The surface this nanobody covered was a largely helical, acidic face of a ferritin-like domain-containing protein from Alphaproteobacteria, with a little exposed hydrophobic area and arginines at its margins. All structures and binding outcomes here came from computation, and none was measured.

The target sequence was: MAKASTLKEYPTDLTKAEDHIKAVCERMRDYGKKVREAIDTTDEAGDADTADLFTAASRTADKDLWFMESHLE

The starting nanobody, numbered sequentially along its chain, was: EVQLVESGGGLVQAGGSLRLSCAASGSILSIHPNRWYRQAPGKQRELVASIRKSGGTTYVDSVKGRFTISRDNAENTLYLQMNSLKPEDTAVYYCWDRDLGDYVVEYWGQGTQVTVSS

This is the structural model for those sequences.
């Protein structure tokens, strides 16, 4: 008994969307890393206001990344 | 549960001194308080002093020369020595830390009241 149709290709639009989501997630991870580095750098330079701005940006990016990653499963 | 616990607040006359302390409680040893904030009634919370890993310090202009932030790394305790206190220093004082592990997490203490009477 063959269930080959359940393992056949999905619509191309769905696969393409997943590839785009993965690319965005990669960029967001890179952004998050750079923002965390900036927090450290600015804090050690004594610029607490700028470090706090990057902290807010980091928290936003983490939430957006979590949301985007939920679409890959 | 991580808790930052401030102590040393109280009522003091203008010109007096207080020393605030802040320690992390619980089992998490990665939390290292390094800033003091304050919030006066009806005002936004403001940064008062910070101390960095390098040992560098920063103060808001209104407390420069009167307040000294310091840290005992062995006891993992943050201090704020407050001298020449003024009524405008009246506020709830909070200690704070930011952990940059996998994500950014901020920790706040519950606050200690400082009241400076004229």
């Amino acid at each position: 008994m063959a269930k080959a149709s359940t393992l056949k290709e999905y619509p191309t639009d769905l696969t393409k969307a997943e590839d785009h989501i993965k690319a965005v997630c990669e960029r967001m991870r890179d952004y998050g890393k750079k923002v965390r580095e900036a927090i450290d750098t600015t804090d050690e330079a004594g610029d607490a206001d700028t470090a706090d701005l990057f902290t807010a940006a980091s928290r936003t990016a983490d939430k957006d990344l979590w949301f985007m990653e939920s679409h890959l499963e | 549960e991580v808790q930052l616990v401030e102590s040393g607040g109280g009522l003091v006359q203008a010109g007096g001194s207080l020393r605030l302390s802040c320690a992390a409680s619980g089992s998490i040893l990665s939390i290292h308080p390094n800033r003091w904030y304050r919030q006066a009634p009806g005002k936004q919370r403001e940064l008062v002093a910070s101390i960095r890993k390098s040992g560098g310090t920063t103060y808001v202009d209104s407390v420069k020369g009167r307040f000294t932030i310091s840290r005992d790394n062995a006891e993992n305790t943050l201090y704020l020595q407050m001298n020449s206190l003024k009524p405008e220093d009246t506020a709830v004082y909070y200690c704070w830390d930011r952990d940059l592990g996998d994500y950014v997490v901020e920790y706040w203490g519950q606050g200690t009241q400082v009241t400076v009477s004229s």

At the outset, binder Arg35 in CDR1 and Arg98 in CDR3 each formed salt bridges with target Asp43 and Asp52. CDR2 sat over target Glu44, while CDR3 reached across Ile39 toward Arg36, Arg59 and Asp62. Each mutant was built on the incumbent, the best design up to that point, and compared with it.

The first mutant, T58Y with E106D, was predicted to bind less well than the starting design. Binder Thr58 in CDR2 had only grazed target Gly46, and Glu106 in CDR3 had paired with target Arg59. The mutant could not be placed reliably, so neither mutation could be singled out, and both were dropped.

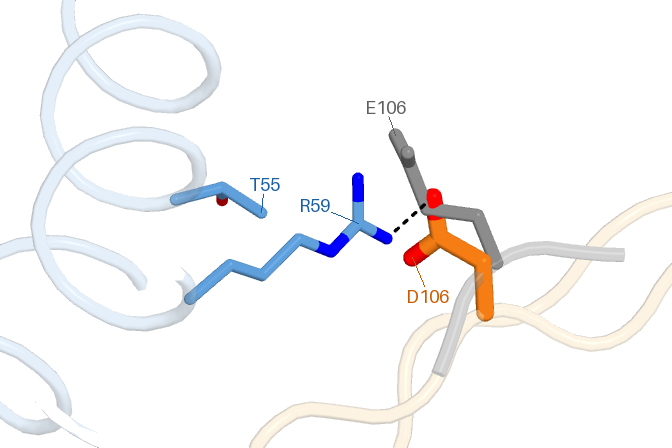
E106D near target Thr55 and Arg59, with the old side chain gray, the new one orange and target residues blue. The close-ups each come from a single predicted structure, whose polar contacts are dashed; the text counts only contacts that most of the models share.

Introducing G101Y and Y103W into CDR3 was expected to lower binding. Binder Gly101 had brushed target Arg36, and Tyr103 had rested against Asp62. No dependable binding mode emerged; perhaps the added bulk or the loss of a flexible glycine disturbed the loop.

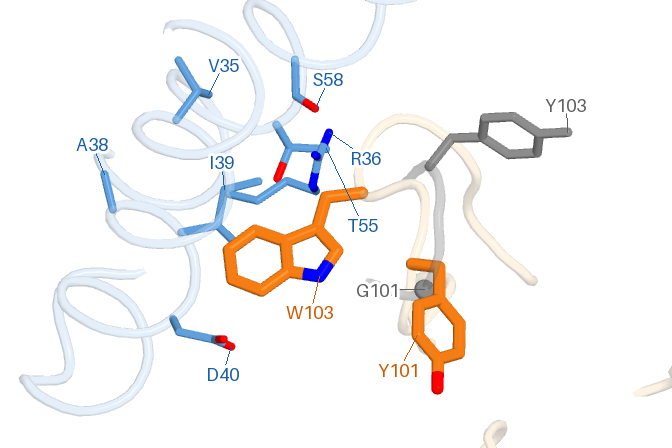
G101Y and Y103W laid onto the earlier design's pose, near target Arg36, Ile39 and Thr55.

R52S with T58Y, both in CDR2, was an affinity-enhancing change in the model. Binder Arg52 had lain across target Asp43, Glu44 and Gly46, whereas Ser52 hydrogen-bonded to Glu44. Tyr58 now covered Glu44, Ala45 and Gly46 and hydrogen-bonded to the Glu44 backbone. Since tyrosine had fared poorly in a mutant that retained Arg52, the small serine plausibly made room for the ring. This became the incumbent.

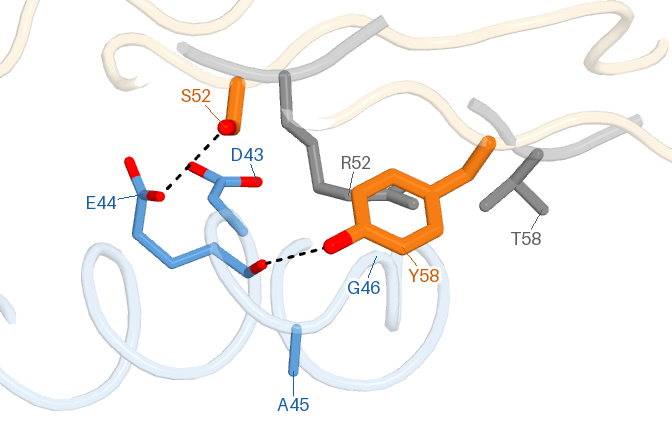
R52S and T58Y beside target Asp43, Glu44, Ala45 and Gly46.

With Y103L, predicted engagement of the target remained steady. The binder's leucine gave up the tyrosine's contact with target Asp62 and only skimmed Arg36, while neighboring Val104 picked up Arg59. The Asp62 contact thus seemed dispensable, but the incumbent kept its tyrosine.

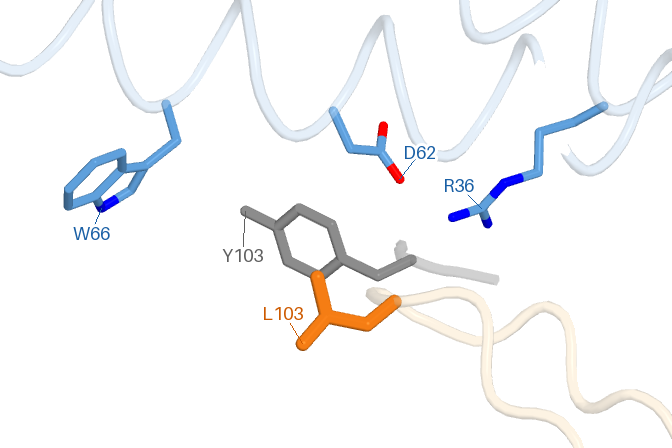
Y103L with target Arg36, Asp62 and Trp66.

Y58R with E106Y appeared severely detrimental to computed binding. The pair removed both the binder's ring over target Glu44 to Gly46 and its salt bridge to Arg59, and no credible complex was found. Either loss might have been responsible.

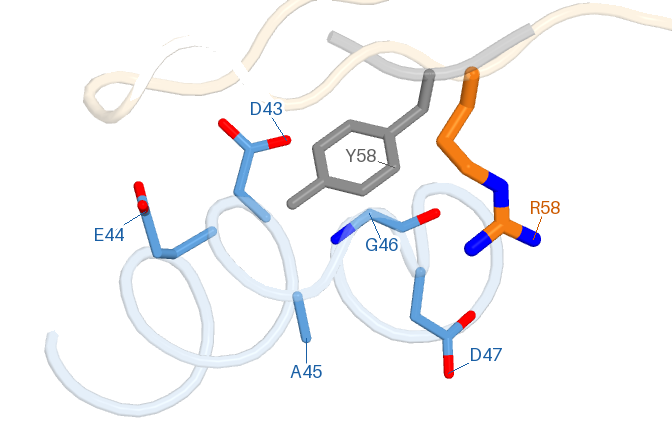
Y58R beside the target stretch from Asp43 to Asp47.

P33V with S52R made the binder far inferior to the incumbent in predicted binding. Binder Pro33 in CDR1 had leaned on target Asp43, and Ser52 had hydrogen-bonded to Glu44. The mutant's placement was uncertain, consistent with Arg52 crowding Tyr58, though the valine could have contributed.

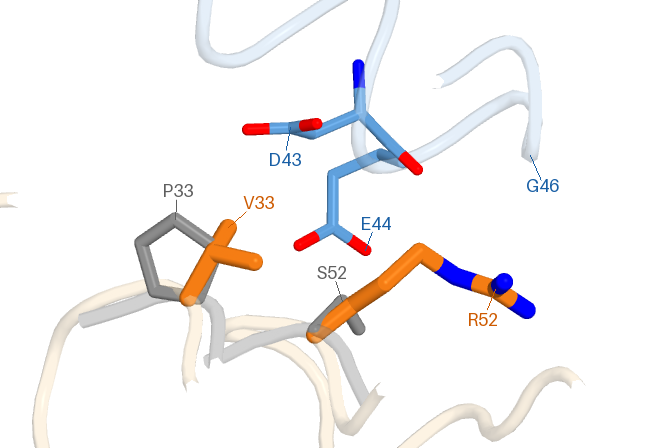
S52R and P33V near target Asp43, Glu44 and Gly46.

Introducing P33H alone was predicted to raise binding. Where the binder's proline had simply touched target Asp43, histidine lay against both Asp43 and Glu44 and hydrogen-bonded to Asp40. A flat, polar ring apparently suited this cluster of carboxylates, and His33 was carried forward.

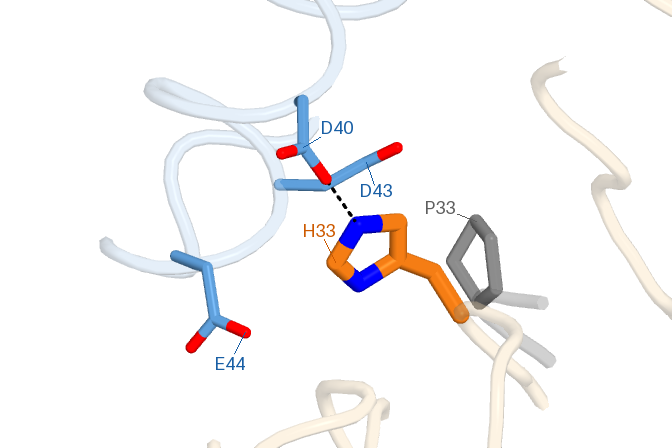
P33H among target Asp40, Asp43 and Glu44.

S52R with V104I was modelled as a strongly affinity-reducing change. Binder Ser52 had bonded to target Glu44 and Val104 had sat against Thr55, but the mutant had no trustworthy docking arrangement. The isoleucine's role was unresolved, yet every mutant combining Arg52 with Tyr58 had now lost ground, which suggested competition for the same patch.

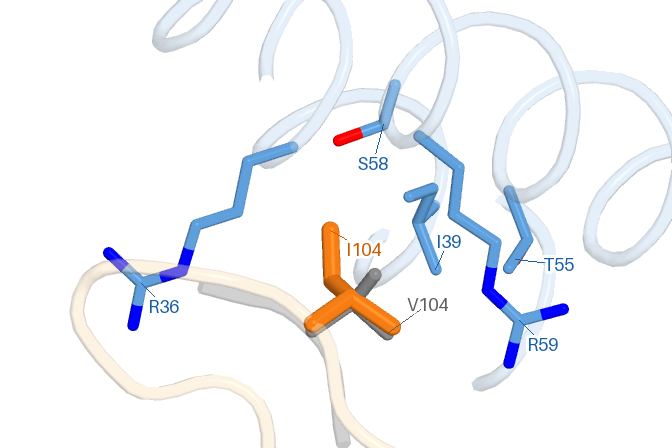
V104I with target Ile39, Thr55, Ser58 and Arg59.

With H33T, predicted engagement faded. The binder's threonine hydrogen-bonded to target Asp43 but reached neither Asp40 nor Glu44. Packing also loosened elsewhere, with binder Tyr58, Leu100 and Val104 losing Glu44, Asp40 and Thr55, respectively. Polarity alone seemed insufficient without histidine's reach, so His33 stayed.

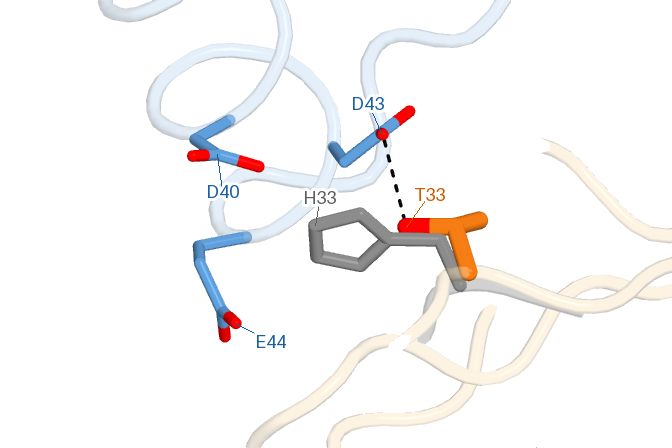
H33T among target Asp40, Asp43 and Glu44.

R98Y with L100N, in CDR3, appeared highly detrimental to modelled binding. Binder Tyr98 still touched target Ile39 but lacked the arginine's salt bridges to Asp43 and Asp52 and its hydrogen bond to Thr55. Asn100 exchanged leucine's packing against Ile39 for hydrogen bonds to Asp40 and the Arg36 backbone. The binder shifted, and Tyr58 lost its hold on Glu44. The new polar contacts apparently could not replace the charge pairing and hydrophobic cover.

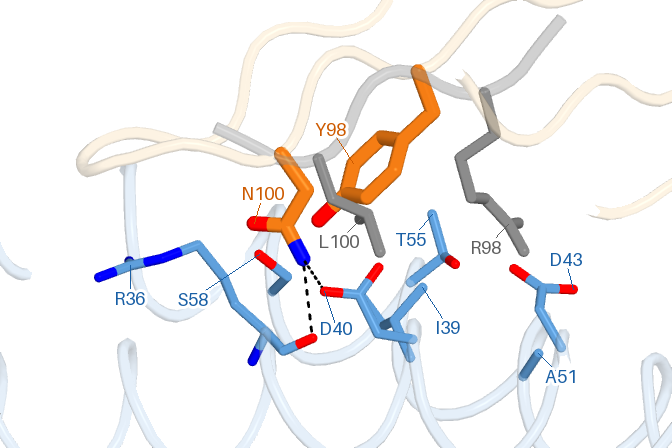
R98Y and L100N with target Arg36, Ile39, Asp40, Asp43 and Thr55.

G101E with E106D made the binder superior to the incumbent in predicted binding. Binder Glu101 had no persistent partner on the target. Asp106 kept the salt bridge to target Arg59 without the glutamate's close approach to Asp52, so the shorter acid may have relieved repulsion. Binder Arg98 also settled against Thr55, and Tyr103 against Arg36. Neither mutation was isolated, and E106D had earlier been part of a losing pair, so the credit was uncertain. Both were carried forward.

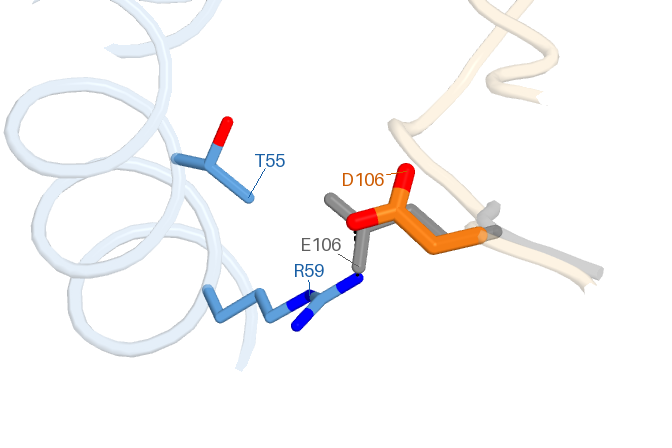
E106D near target Thr55 and Arg59.

Introducing S54G and R98S was expected to lower binding sharply. The binder lost the Ser54 hydroxyl that had bonded to target Glu44, along with the arginine spanning Ile39, Asp43, Asp52 and Thr55. No convincing complex resulted. The arginine seemed the likelier cause, although it was never changed alone.

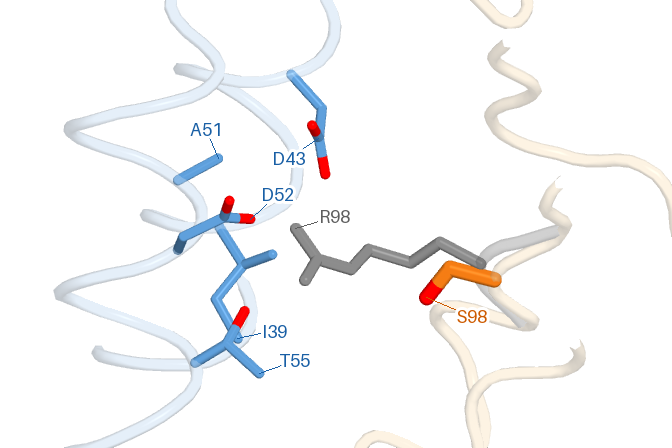
R98S laid onto the earlier design's pose, with target Ile39, Asp43, Asp52 and Thr55.

R35K with L100F was computed to be a strongly affinity-reducing change. Binder Arg35 had bridged target Asp43 and Asp52 and touched Ala48, while Leu100 had fitted against Ile39 and Asp40. The mutant could not be positioned with any assurance. Lysine may have lacked the guanidinium's ability to span the acids, or phenylalanine may have been too bulky.

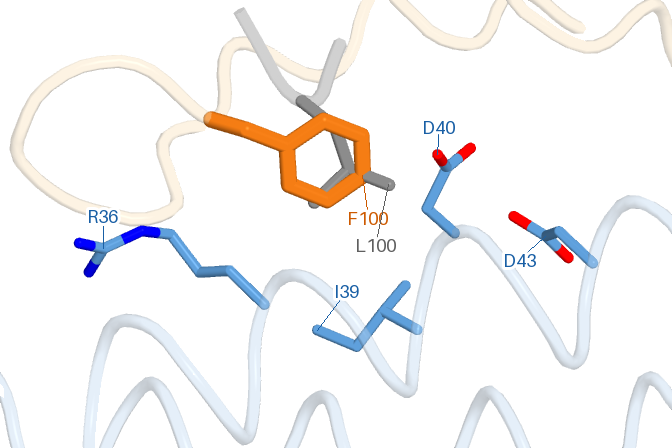
L100F with target Arg36, Ile39, Asp40 and Asp43.

With Y103E and D106Q, predicted engagement faded dramatically. Binder Glu103 scarcely reached target Arg36, where tyrosine had contacted both Arg36 and Asp62, and neutral Gln106 lost the salt bridge to Arg59. Leucine had been tolerated at binder position 103, which pointed toward the lost salt bridge, though placing an acid near target Asp62 could also have hurt.

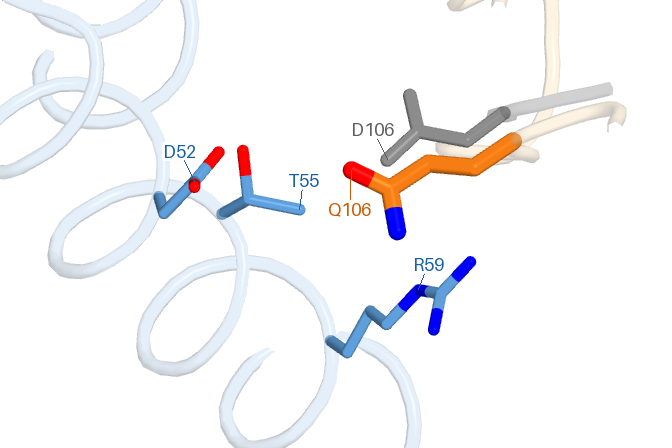
D106Q near target Asp52, Thr55 and Arg59.

S52N appeared inconsequential for predicted binding. The binder's asparagine stayed against target Glu44 and hydrogen-bonded to its backbone, while Lys53 gained a backbone hydrogen bond to the same residue. Another compact polar side chain seemed to serve equally well, and the incumbent kept serine.

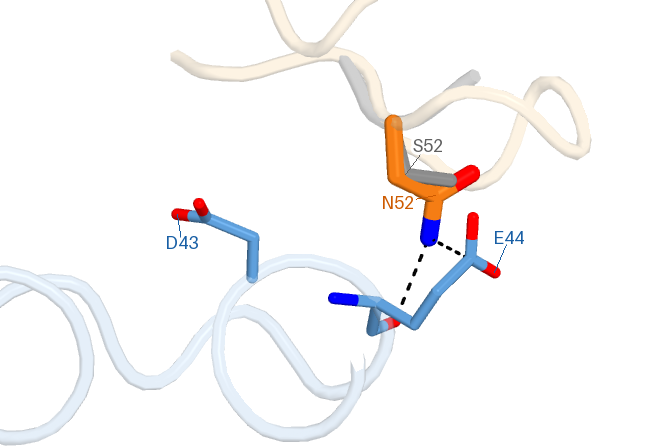
S52N beside target Asp43 and Glu44.

S54P with V104A left the binder far inferior to the incumbent in predicted binding. Binder Pro54 touched target Glu44 without the serine's hydrogen bond, and Ser52 lost its bond to Glu44 too. Ala104 made a backbone hydrogen bond to Arg59 but gave up valine's packing against Ile39 and Thr55. Both CDR2 and CDR3 seemed to have loosened, so the blame could not be assigned.

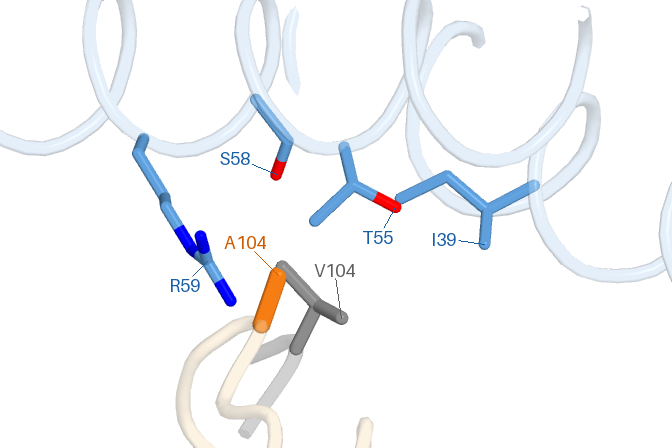
V104A with target Ile39, Thr55, Ser58 and Arg59.

The best design overall carried P33H, R52S, T58Y, G101E and E106D. It was predicted to bind far better than the starting nanobody, with a confidently modelled interface.

Its sequence was: EVQLVESGGGLVQAGGSLRLSCAASGSILSIHHNRWYRQAPGKQRELVASISKSGGTYYVDSVKGRFTISRDNAENTLYLQMNSLKPEDTAVYYCWDRDLEDYVVDYWGQGTQVTVSS

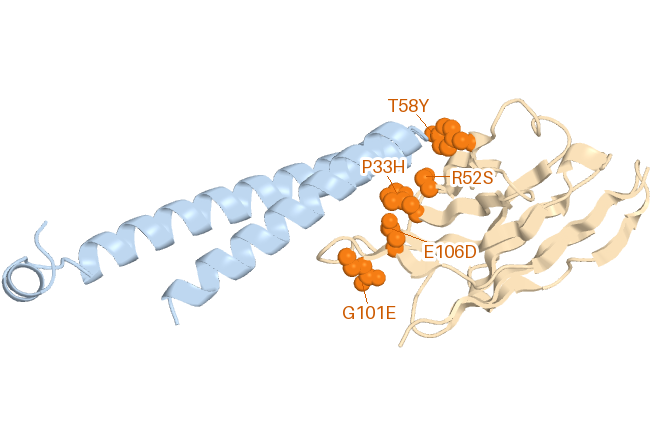
The final complex, with the target pale blue, the binder pale orange and side chains differing from the start as orange spheres.

Taken together, the predictions favored binder arginines at 35 and 98 against target Asp43 and Asp52, with aliphatic Leu100 and Val104 covering Ile39. Around target Glu44 they favored hydrogen bonding and close fit: histidine at binder position 33, serine or asparagine at 52, serine at 54, and tyrosine at 58 lying over the Gly46 loop. Binder Lys53 paired with target Asp40 in the final model, and a short acid at 106 suited target Arg59, while position 103 accepted tyrosine or leucine. The predictions argued against combining Arg52 with Tyr58, replacing either central arginine, neutralizing position 106, or loading CDR3 with larger aromatics, though those warnings all rested on paired mutations.